# Side-chain replacements in a minibinder against a Terriglobia protein

The starting design is a 78-residue minibinder that lies across a helix and a neighbouring strand of its target. That target is a putative restriction endonuclease domain-containing protein from Terriglobia, possibly just one domain of it.

Target sequence: MATPAIVPLEEYLRTTYEPDMEYVDGQLVERHVGEYFHSRMQSLTGGVLGQREQERGFRGFIAQRVHVNDEPRYRIPDLCVKALPHEATPVLVRPDLVIEIVSPDDTIPEMLAKVGEYLAAGIPHIWVIDPYQRTVAEADRKGMRRCASGVAETDLVGAVDFNALFARLGQRPG

Starting binder: MKKLSASEFLAEVEEGEPIGEEDLLKILKEEIEKLEKKMKEEGDISEEDKEYLRLAKEAYDSIKAGGFGFIDPDEEER

The two are predicted to dock like this:
């Protein structure tokens, strides 16, 4: 839900919000509240990326602000990855991979708007992970496809077997 | 009007062939047309539906700008 007030960009960039806020056309947009499976998947995926950083020459990020366009727009993907070398900056530009983890309330327009924004910003790979339906999809300039094997892959981070990670989530609480 | 779930969409995406720009734009256009027709016929729509319509239009523009090219069956990397 966006706030009614216009926030100057300089203020947004200097401010840490609770909850995390994206910046869309001068307005703050609150992210959906994460659930157990969302949070677990974020943690598990971050762990896989963290184990590979040294060997493969990248850095993984959780909930990092990404400058998407000059309208301006800033998004906060669940995870992203950027190859070394790069400078430590408060905001990333053009990460090499963005990973979005779906929440039950996410809609197709919300998801596709972000995928389109990331691709237009020059981000070559977007993974969309659903820990509830236990599906994996990849998006790039060729389109969007489901990975029936549960494996998503880029040259930079290698292959990640999300079915193995889904198995660690256990059963949905009843 | 019931919002289409990203989760349900992803579960139904076929593995073999990617959904490209043209198909994604068609899905979004159909959602936009449904809500615009509802607003015209009923005179207004809920605030929730207005936000969904705004997001659908934004997604449409975003996908069109995102550089989903025509899918070339001979291309192996992008």
């Amino acid at each position: 839900m966006a706030t009614p007030a216009i926030v100057p960009l300089e203020e947004y960039l200097r401010t840490t919000y609770e909850p995390d806020m994206e910046y869309v056309d001068g307005q703050l947009v609150e992210r959906h509240v994460g659930e157990y499976f969302h949070s677990r998947m974020q943690s598990l995926t971050g762990g896989v990326l963290g184990q590979r950083e040294q060997e493969r020459g990248f850095r993984g990020f959780i909930a990092q602000r990404v400058h998407v366009n000059d309208e301006p727009r800033y998004r906060i993907p669940d995870l992203c990855v950027k190859a070394l070398p790069h400078e430590a900056t408060p905001v990333l530009v053009r990460p090499d991979l963005v990973i979005e983890i779906v929440s039950p309330d996410d809609t197709i327009p919300e998801m596709l708007a972000k995928v389109g924004e990331y691709l237009a910003a020059g981000i070559p790979h977007i993974w969309v992970i659903d820990p509830y339906q236990r599906t994996v999809a990849e998006a790039d300039r060729k389109g969007m496809r489901r990975c029936a094997s549960g494996v998503a892959e880029t040259d930079l981070v290698g292959a990640v077997d999300f079915n193995a990670l889904f198995a660690r989530l256990g059963q949905r609480p009843g | 009007m019931k919002k289409l779930s990203a989760s349900e969409f992803l579960a139904e995406v076929e593995e073999g062939e990617p959904i490209g720009e043209e198909d994604l734009l068609k899905i979004l256009k159909e959602e936009i047309e449904k809500l615009e027709k509802k607003m015209k016929e009923e005179g207004d729509i809920s605030e929730e539906d207005k936000e969904y319509l705004r997001l659908a239009k934004e997604a449409y523009d975003s996908i069109k700008a995102g550089g989903f090219g025509f899918i070339d069956p001979d291309e192996e990397e992008r």

The binder's third helix runs against the target helix spanning I108 to A120, and binder residues F9, L24, L28 and I63 cover the target's I108, M111 and L112. Backbone hydrogen bonds join binder L4, A6, I19 and G69 to target I108, D106, M144 and R141, respectively.

All structures and binding outcomes here are computed estimates, and none has been measured. Each mutant is made from, and compared with, the best design so far, called the parent sequence.

## G67E

Binder G67 sits in a loop after the third helix and only grazes the target's R141. What happens with a glutamate here?

Computed binding goes down, and the mutant cannot be placed on the target with confidence. The loop may need a backbone shape that glycine adopts easily, though the uncertain structure leaves this open. G67 stays.

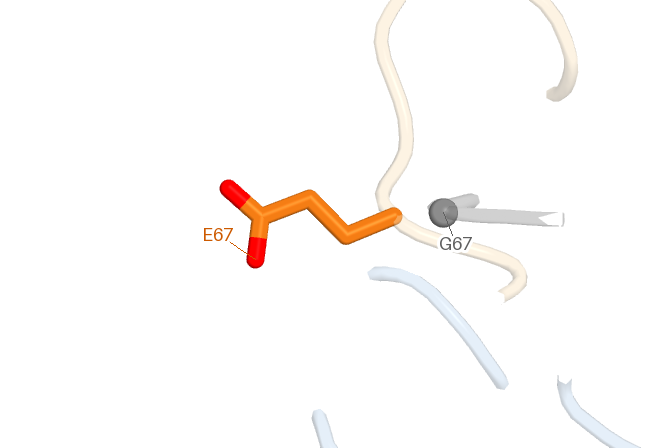
G67E is laid onto the earlier design's pose, with the old side chain gray and the new one orange; target residues, blue in close-ups, are too distant to be drawn here. Here and below, any dashes link polar atoms that lie close in one sampled model; the text follows the consensus of the predictions, so the two can differ.

## E77I

Binder E77, in the last helix, has no steady contact with the target. Does a hydrophobic isoleucine make a difference?

The replacement is predicted to be tolerated, with no clear gain. I77 also makes no lasting contact, so its chemistry probably matters little to the interface. The parent sequence is unchanged.

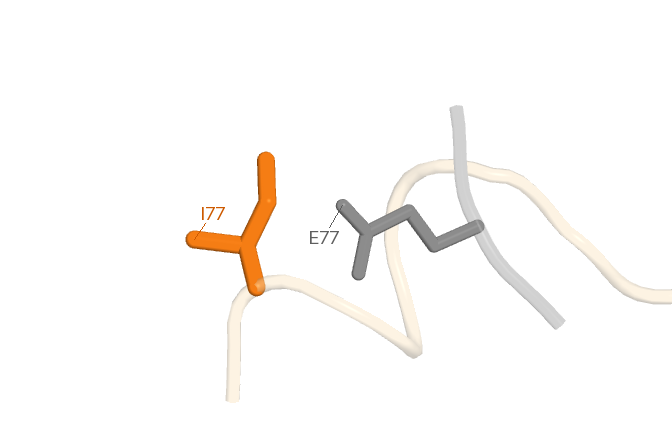
E77I is shown with the old binder laid onto the new pose and no target residue near enough to draw.

## S5K

Binder S5, in the N-terminal loop, brushes the target's D106 and I108. How does a long, positive lysine fare?

It is predicted to improve binding, and S5K enters the parent sequence. K5 lightly touches the target from P104 to I108, while binder A6 loses its packing on T107 and binder S7 its hydrogen bond to D130. Attraction to the target's acidic D105 and D106 is a plausible reason for the gain, although no salt bridge appears in this structure.

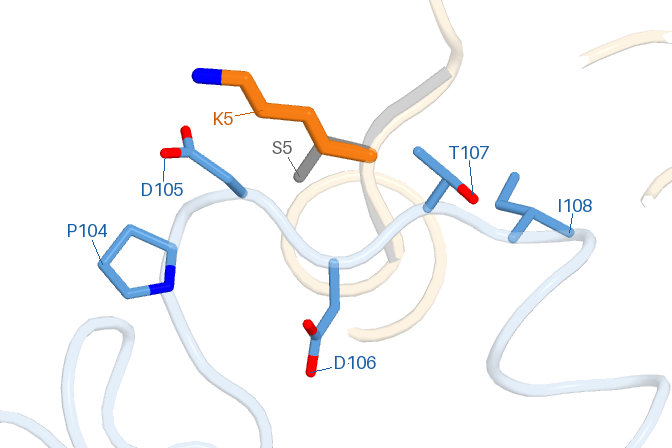
S5K is shown with target residues P104, D105, D106, T107 and I108.

## G66F

Binder G66, at the end of the third helix, barely reaches the target's G116, L119 and A120. What does phenylalanine do here?

The mutant is far less likely to bind, by the model, and has no reliable placement. The helices approach closely here, so the ring is probably too large for the gap. The replacement is dropped.

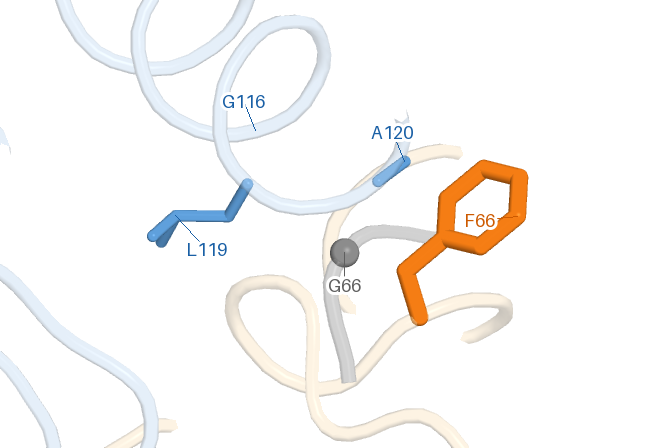
G66F is shown with target residues G116, L119 and A120.

## E15K

Binder E15 lies in a loop and rests on the target's A148. What follows from reversing its charge?

The reversal is predicted to impair binding, so E15 stays. K15 packs on the target's R146 and A148, but brings its positive charge close to that arginine, and repulsion is the likely cost. Elsewhere, binder L10 leaves V128, P18 leaves G143, and E58 loses a salt bridge that the parent sequence makes with target R75.

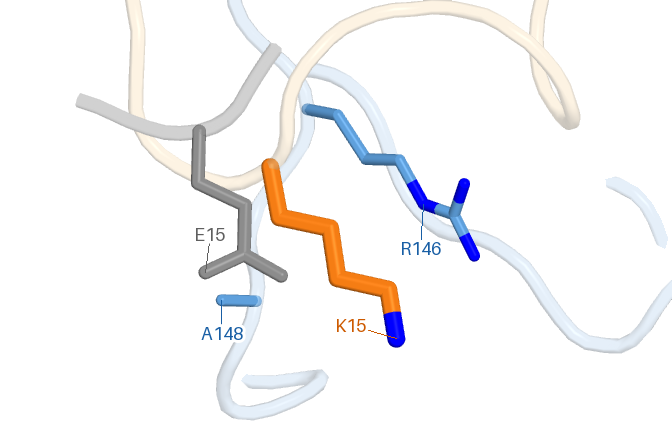
E15K is shown with target residues R146 and A148.

## K3T

Binder K3, in the N-terminal loop, packs against the target's T107. How does threonine compare?

This mutant is a poorer predicted binder and is set aside. T3 only skims T107, and binder L28 loses its contact with target P109. Lysine's long hydrocarbon stem probably supplies packing that a short side chain cannot.

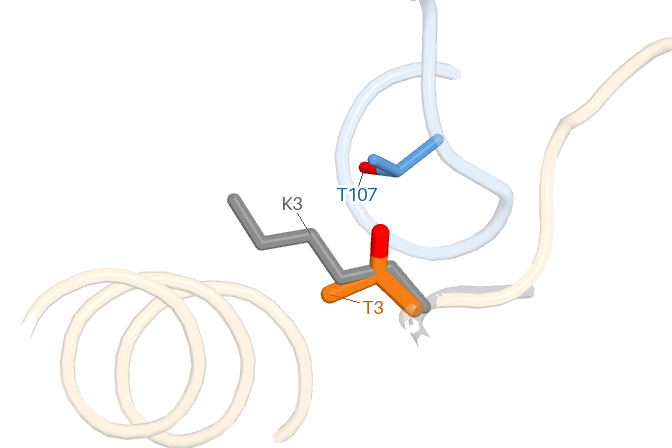
K3T is shown with target residue T107.

## L4Y

Binder L4 both packs on the target's I108 and forms a backbone hydrogen bond with it. What is the effect of tyrosine?

Computed binding goes down, and L4 is retained. Y4 still packs on I108, but the backbone bond disappears, as does binder K3's packing on T107. Leucine's particular fit may be what holds this loop in position.

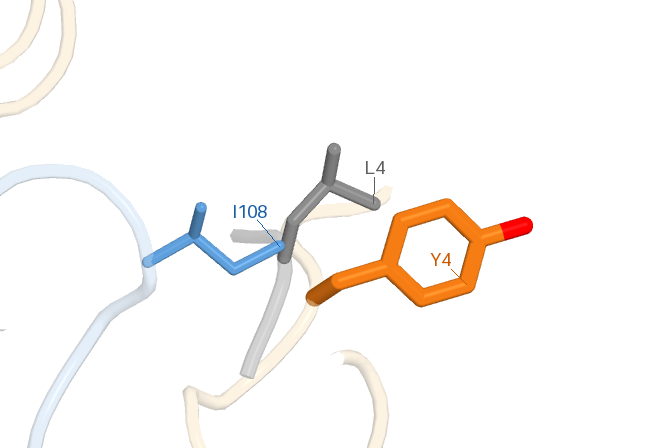
L4Y is shown with target residue I108.

## A6Q

Binder A6, in the first helix, nestles against the target's D106 and M111, with a backbone hydrogen bond to D106. How does glutamine behave here?

It is predicted to be severely damaging, and no trustworthy complex emerges. With the backbones close enough to bond, there is probably too little room for a long polar side chain. A6 remains.

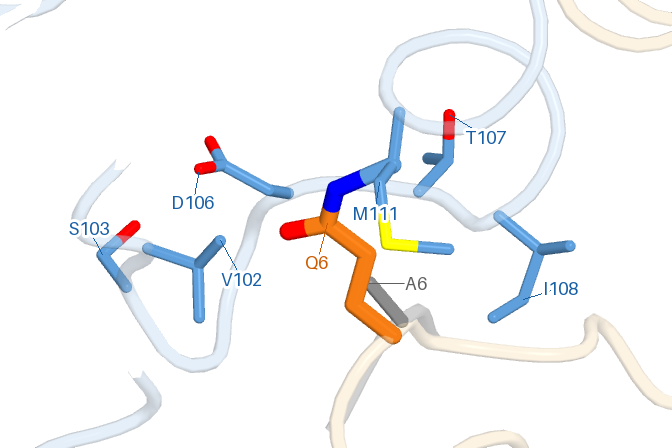
A6Q is shown with target residues V102, S103, D106, T107, I108 and M111.

## K3S

Binder K3 still lies against the target's T107 in the parent sequence. What does serine do in its place?

The mutant is less likely to bind, by the model, and is discarded. S3 has no steady target contact, and the binder loses both L28's packing on P109 and E58's salt bridge with target R75. As with threonine, insufficient reach is the likely explanation.

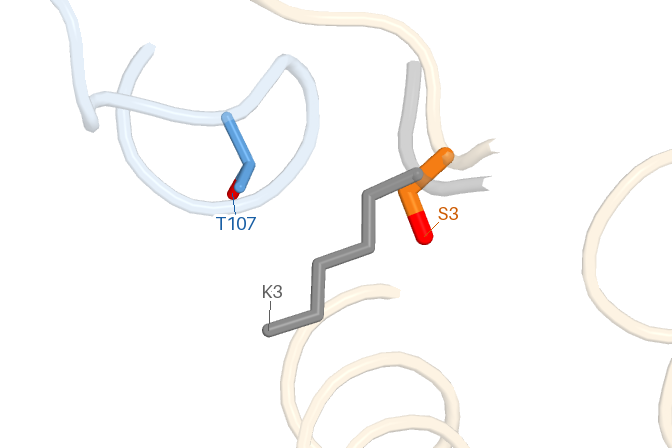
K3S is shown with target residue T107.

## I63K

Binder I63, in the third helix, packs on the target's L112. What happens when it becomes lysine?

Computed binding goes down sharply, and the binder's position becomes uncertain. Lysine would put a charge into the hydrophobic cluster around L112, where shedding its surrounding water is probably costly. I63 is kept.

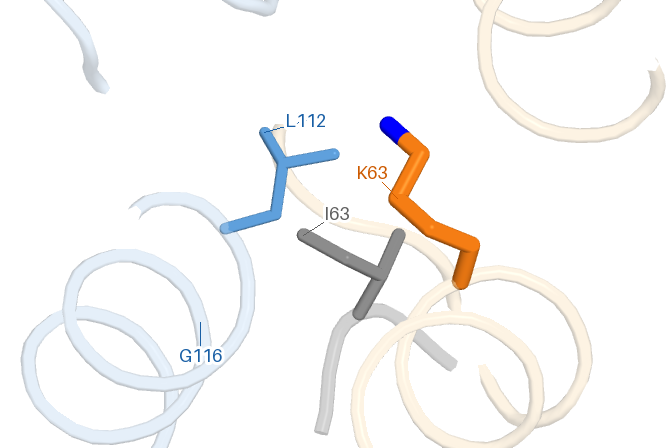
I63K is shown with target residues L112 and G116.

## G66A

Binder G66 makes only glancing contact with the target's G116, L119 and A120. How does alanine fare?

The mutant is a much better predicted binder, and G66A joins S5K in the parent sequence. A66 packs on G116 and L119, while binder F68 gains packing on target R141. A methyl group seems to fill a gap too small for phenylalanine. Alanine also favors helices more than glycine does, which may help.

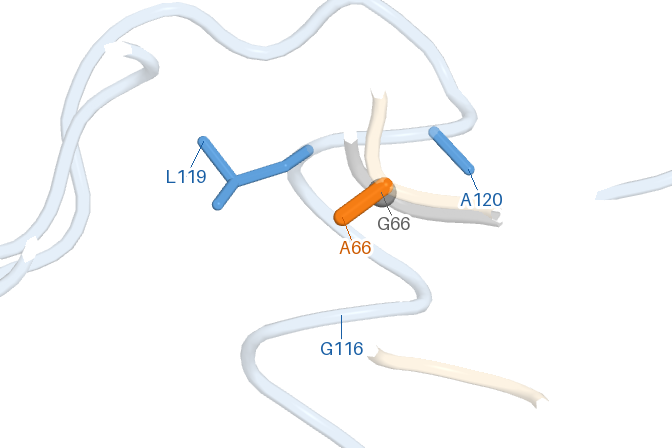
G66A is shown with target residues G116, L119 and A120.

## S62A

Binder S62, in the third helix, packs on the target's A113 and hydrogen bonds to the backbone of A113 and E117. Does removing its hydroxyl matter?

Computed binding stays about level, and S62 is kept. A62 loses those hydrogen bonds but packs on A113 and G116. Binder I27 also gains packing on I108, and A66 a backbone hydrogen bond to R141. These gains may offset the loss.

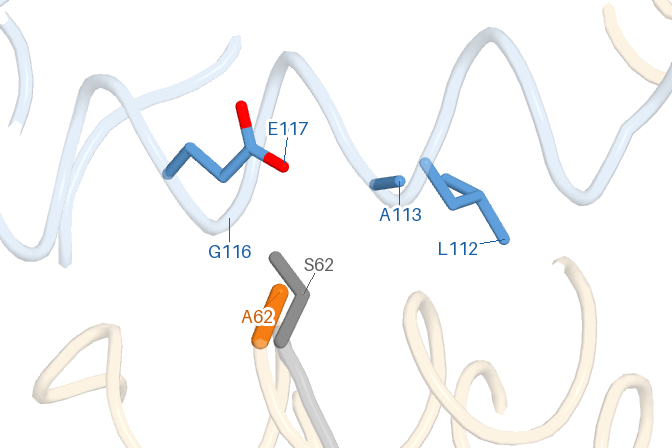
S62A is shown with target residues L112, A113, G116 and E117.

## I27L

Binder I27, in the second helix, just grazes the target's I108. What comes of using its isomer, leucine?

The replacement is predicted to impair binding and is not adopted. L27 packs more fully on I108, while binder F68 loses its packing on R141. These contacts do not clearly explain the decline, but they show that closer local packing need not improve the whole design.

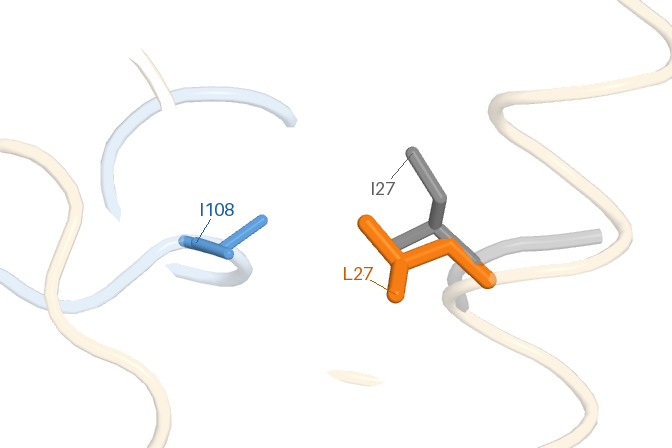
I27L is shown with target residue I108.

## G69A

Binder G69, in a loop, forms a backbone hydrogen bond with the target's R141. What does an added methyl group do here?

Computed binding goes down, so G69 stays. A69 has no steady contact with the target, and binder S62 shifts a hydrogen bond from the backbone of E117 to that of L112. Glycine's flexibility probably lets the loop present its backbone to R141.

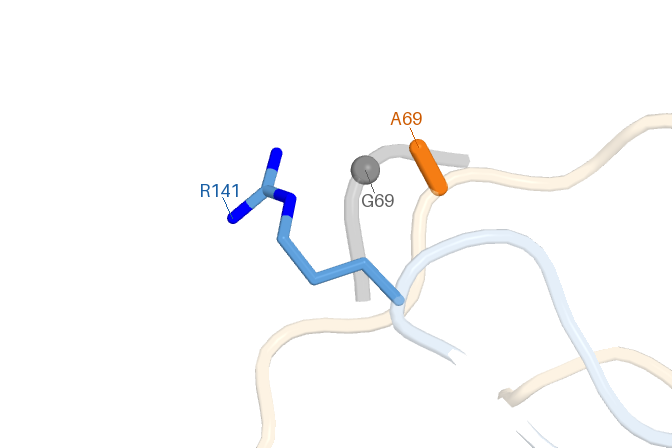
G69A is shown with target residue R141.

## G16Y

Binder G16, in the short strand, lightly touches the target's R145 and R146. How does tyrosine change matters?

It is predicted to be tolerated, without improving on the parent sequence, which keeps G16. Y16 finds no lasting target contact, although binder I71 gains packing on R141 and K142. The ring probably points clear of the interface.

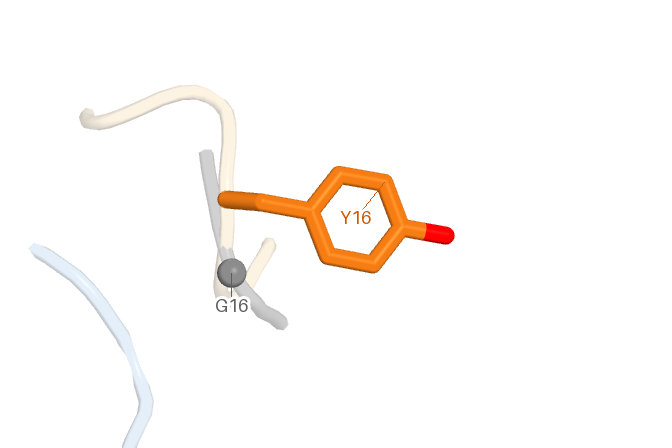
G16Y is shown with no target residue near enough to draw.

## P18Y

Binder P18, in the same strand, packs on the target's G143. What is the result of a tyrosine at this position?

The replacement is predicted to be advantageous and is carried forward with S5K and G66A. Y18 hydrogen bonds to target D140 and packs on K142, G143 and R145. Binder G16 gains a backbone hydrogen bond with R146 and E15 packs on that arginine, though binder L10 leaves M111. The broad ring and its hydroxyl seem to suit this polar surface, and removing proline may ease strand pairing.

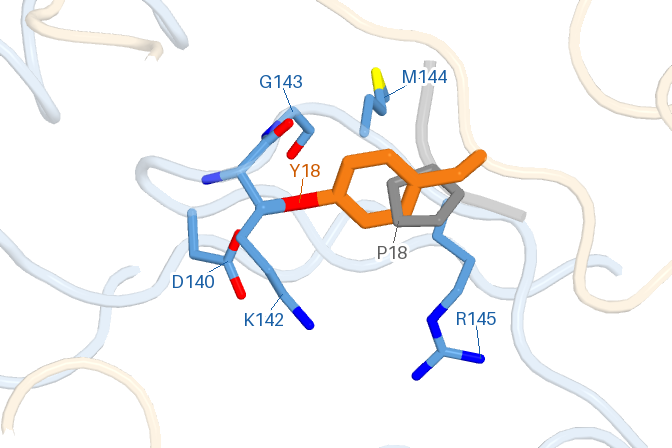
P18Y is shown with target residues D140, K142, G143, M144 and R145.

## L4N

Binder L4 still holds the target's I108 through packing and a backbone hydrogen bond. How does polar asparagine compare?

The mutant is a poorer predicted binder, and L4 stays. N4 lets go of I108 and only brushes D106. Binder L10 gains packing on A137, but K3 loses its packing on T107, and V13 and E15 theirs on R146. Together with the tyrosine result, this suggests that both leucine's shape and its hydrophobicity help seat the loop.

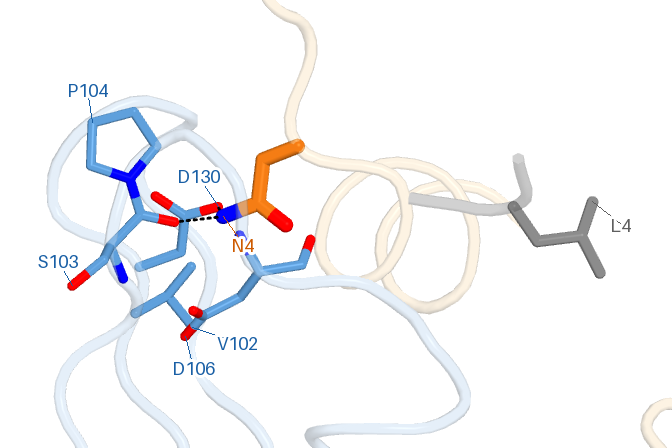
L4N is shown with the old binder laid onto the new pose, beside target residues V102, S103, P104, D106 and D130.

## The resulting design

The best design is S5K+P18Y+G66A, a far better predicted binder than the starting design. Its interface is modelled with confidence and includes a salt bridge between binder K5 and target D105.

Final binder: MKKLKASEFLAEVEEGEYIGEEDLLKILKEEIEKLEKKMKEEGDISEEDKEYLRLAKEAYDSIKAAGFGFIDPDEEER

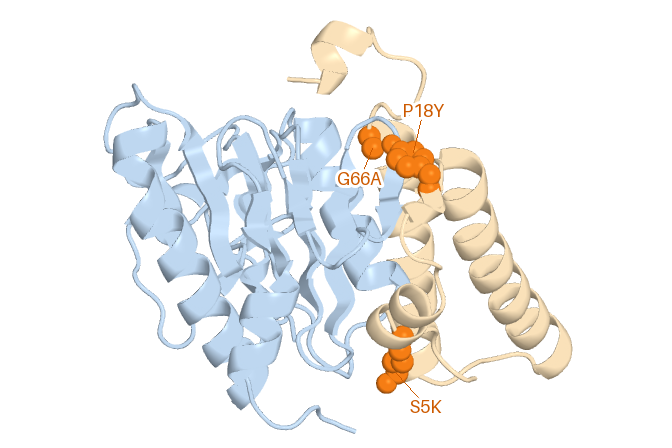
The whole final complex is shown with the target pale blue, the binder pale orange and the side chains that differ from the start as orange spheres.

## What this target wants from a binder

Along the target helix, the predictions favor hydrophobic packing and close-fitting small side chains. Binder I63 covers L112, and alanine at 66 fits against G116 and L119. Position 62 accepts serine or alanine. Lysine at 63 and phenylalanine at 66 are best avoided. Binder F9, L24, L28, Y52 and F68 also contribute packing in the model, but are untested.

At the target's D105 to I108 stretch, the favored binder residues are a long lysine at 3, leucine at 4, a positive lysine at 5 and a small alanine at 6. Short side chains at 3, tyrosine or asparagine at 4, and especially glutamine at 6 lower computed binding.

Along the target's D140 to R146 stretch, the predictions favor tyrosine at binder position 18 and glutamate over lysine at 15, near R146. Backbone hydrogen bonds from binder G16, I19 and G69 anchor this edge in the model. The loop glycines at 67 and 69 are best preserved, as is isoleucine at 27, while the replacements at 16 and 77 bring no predicted gain.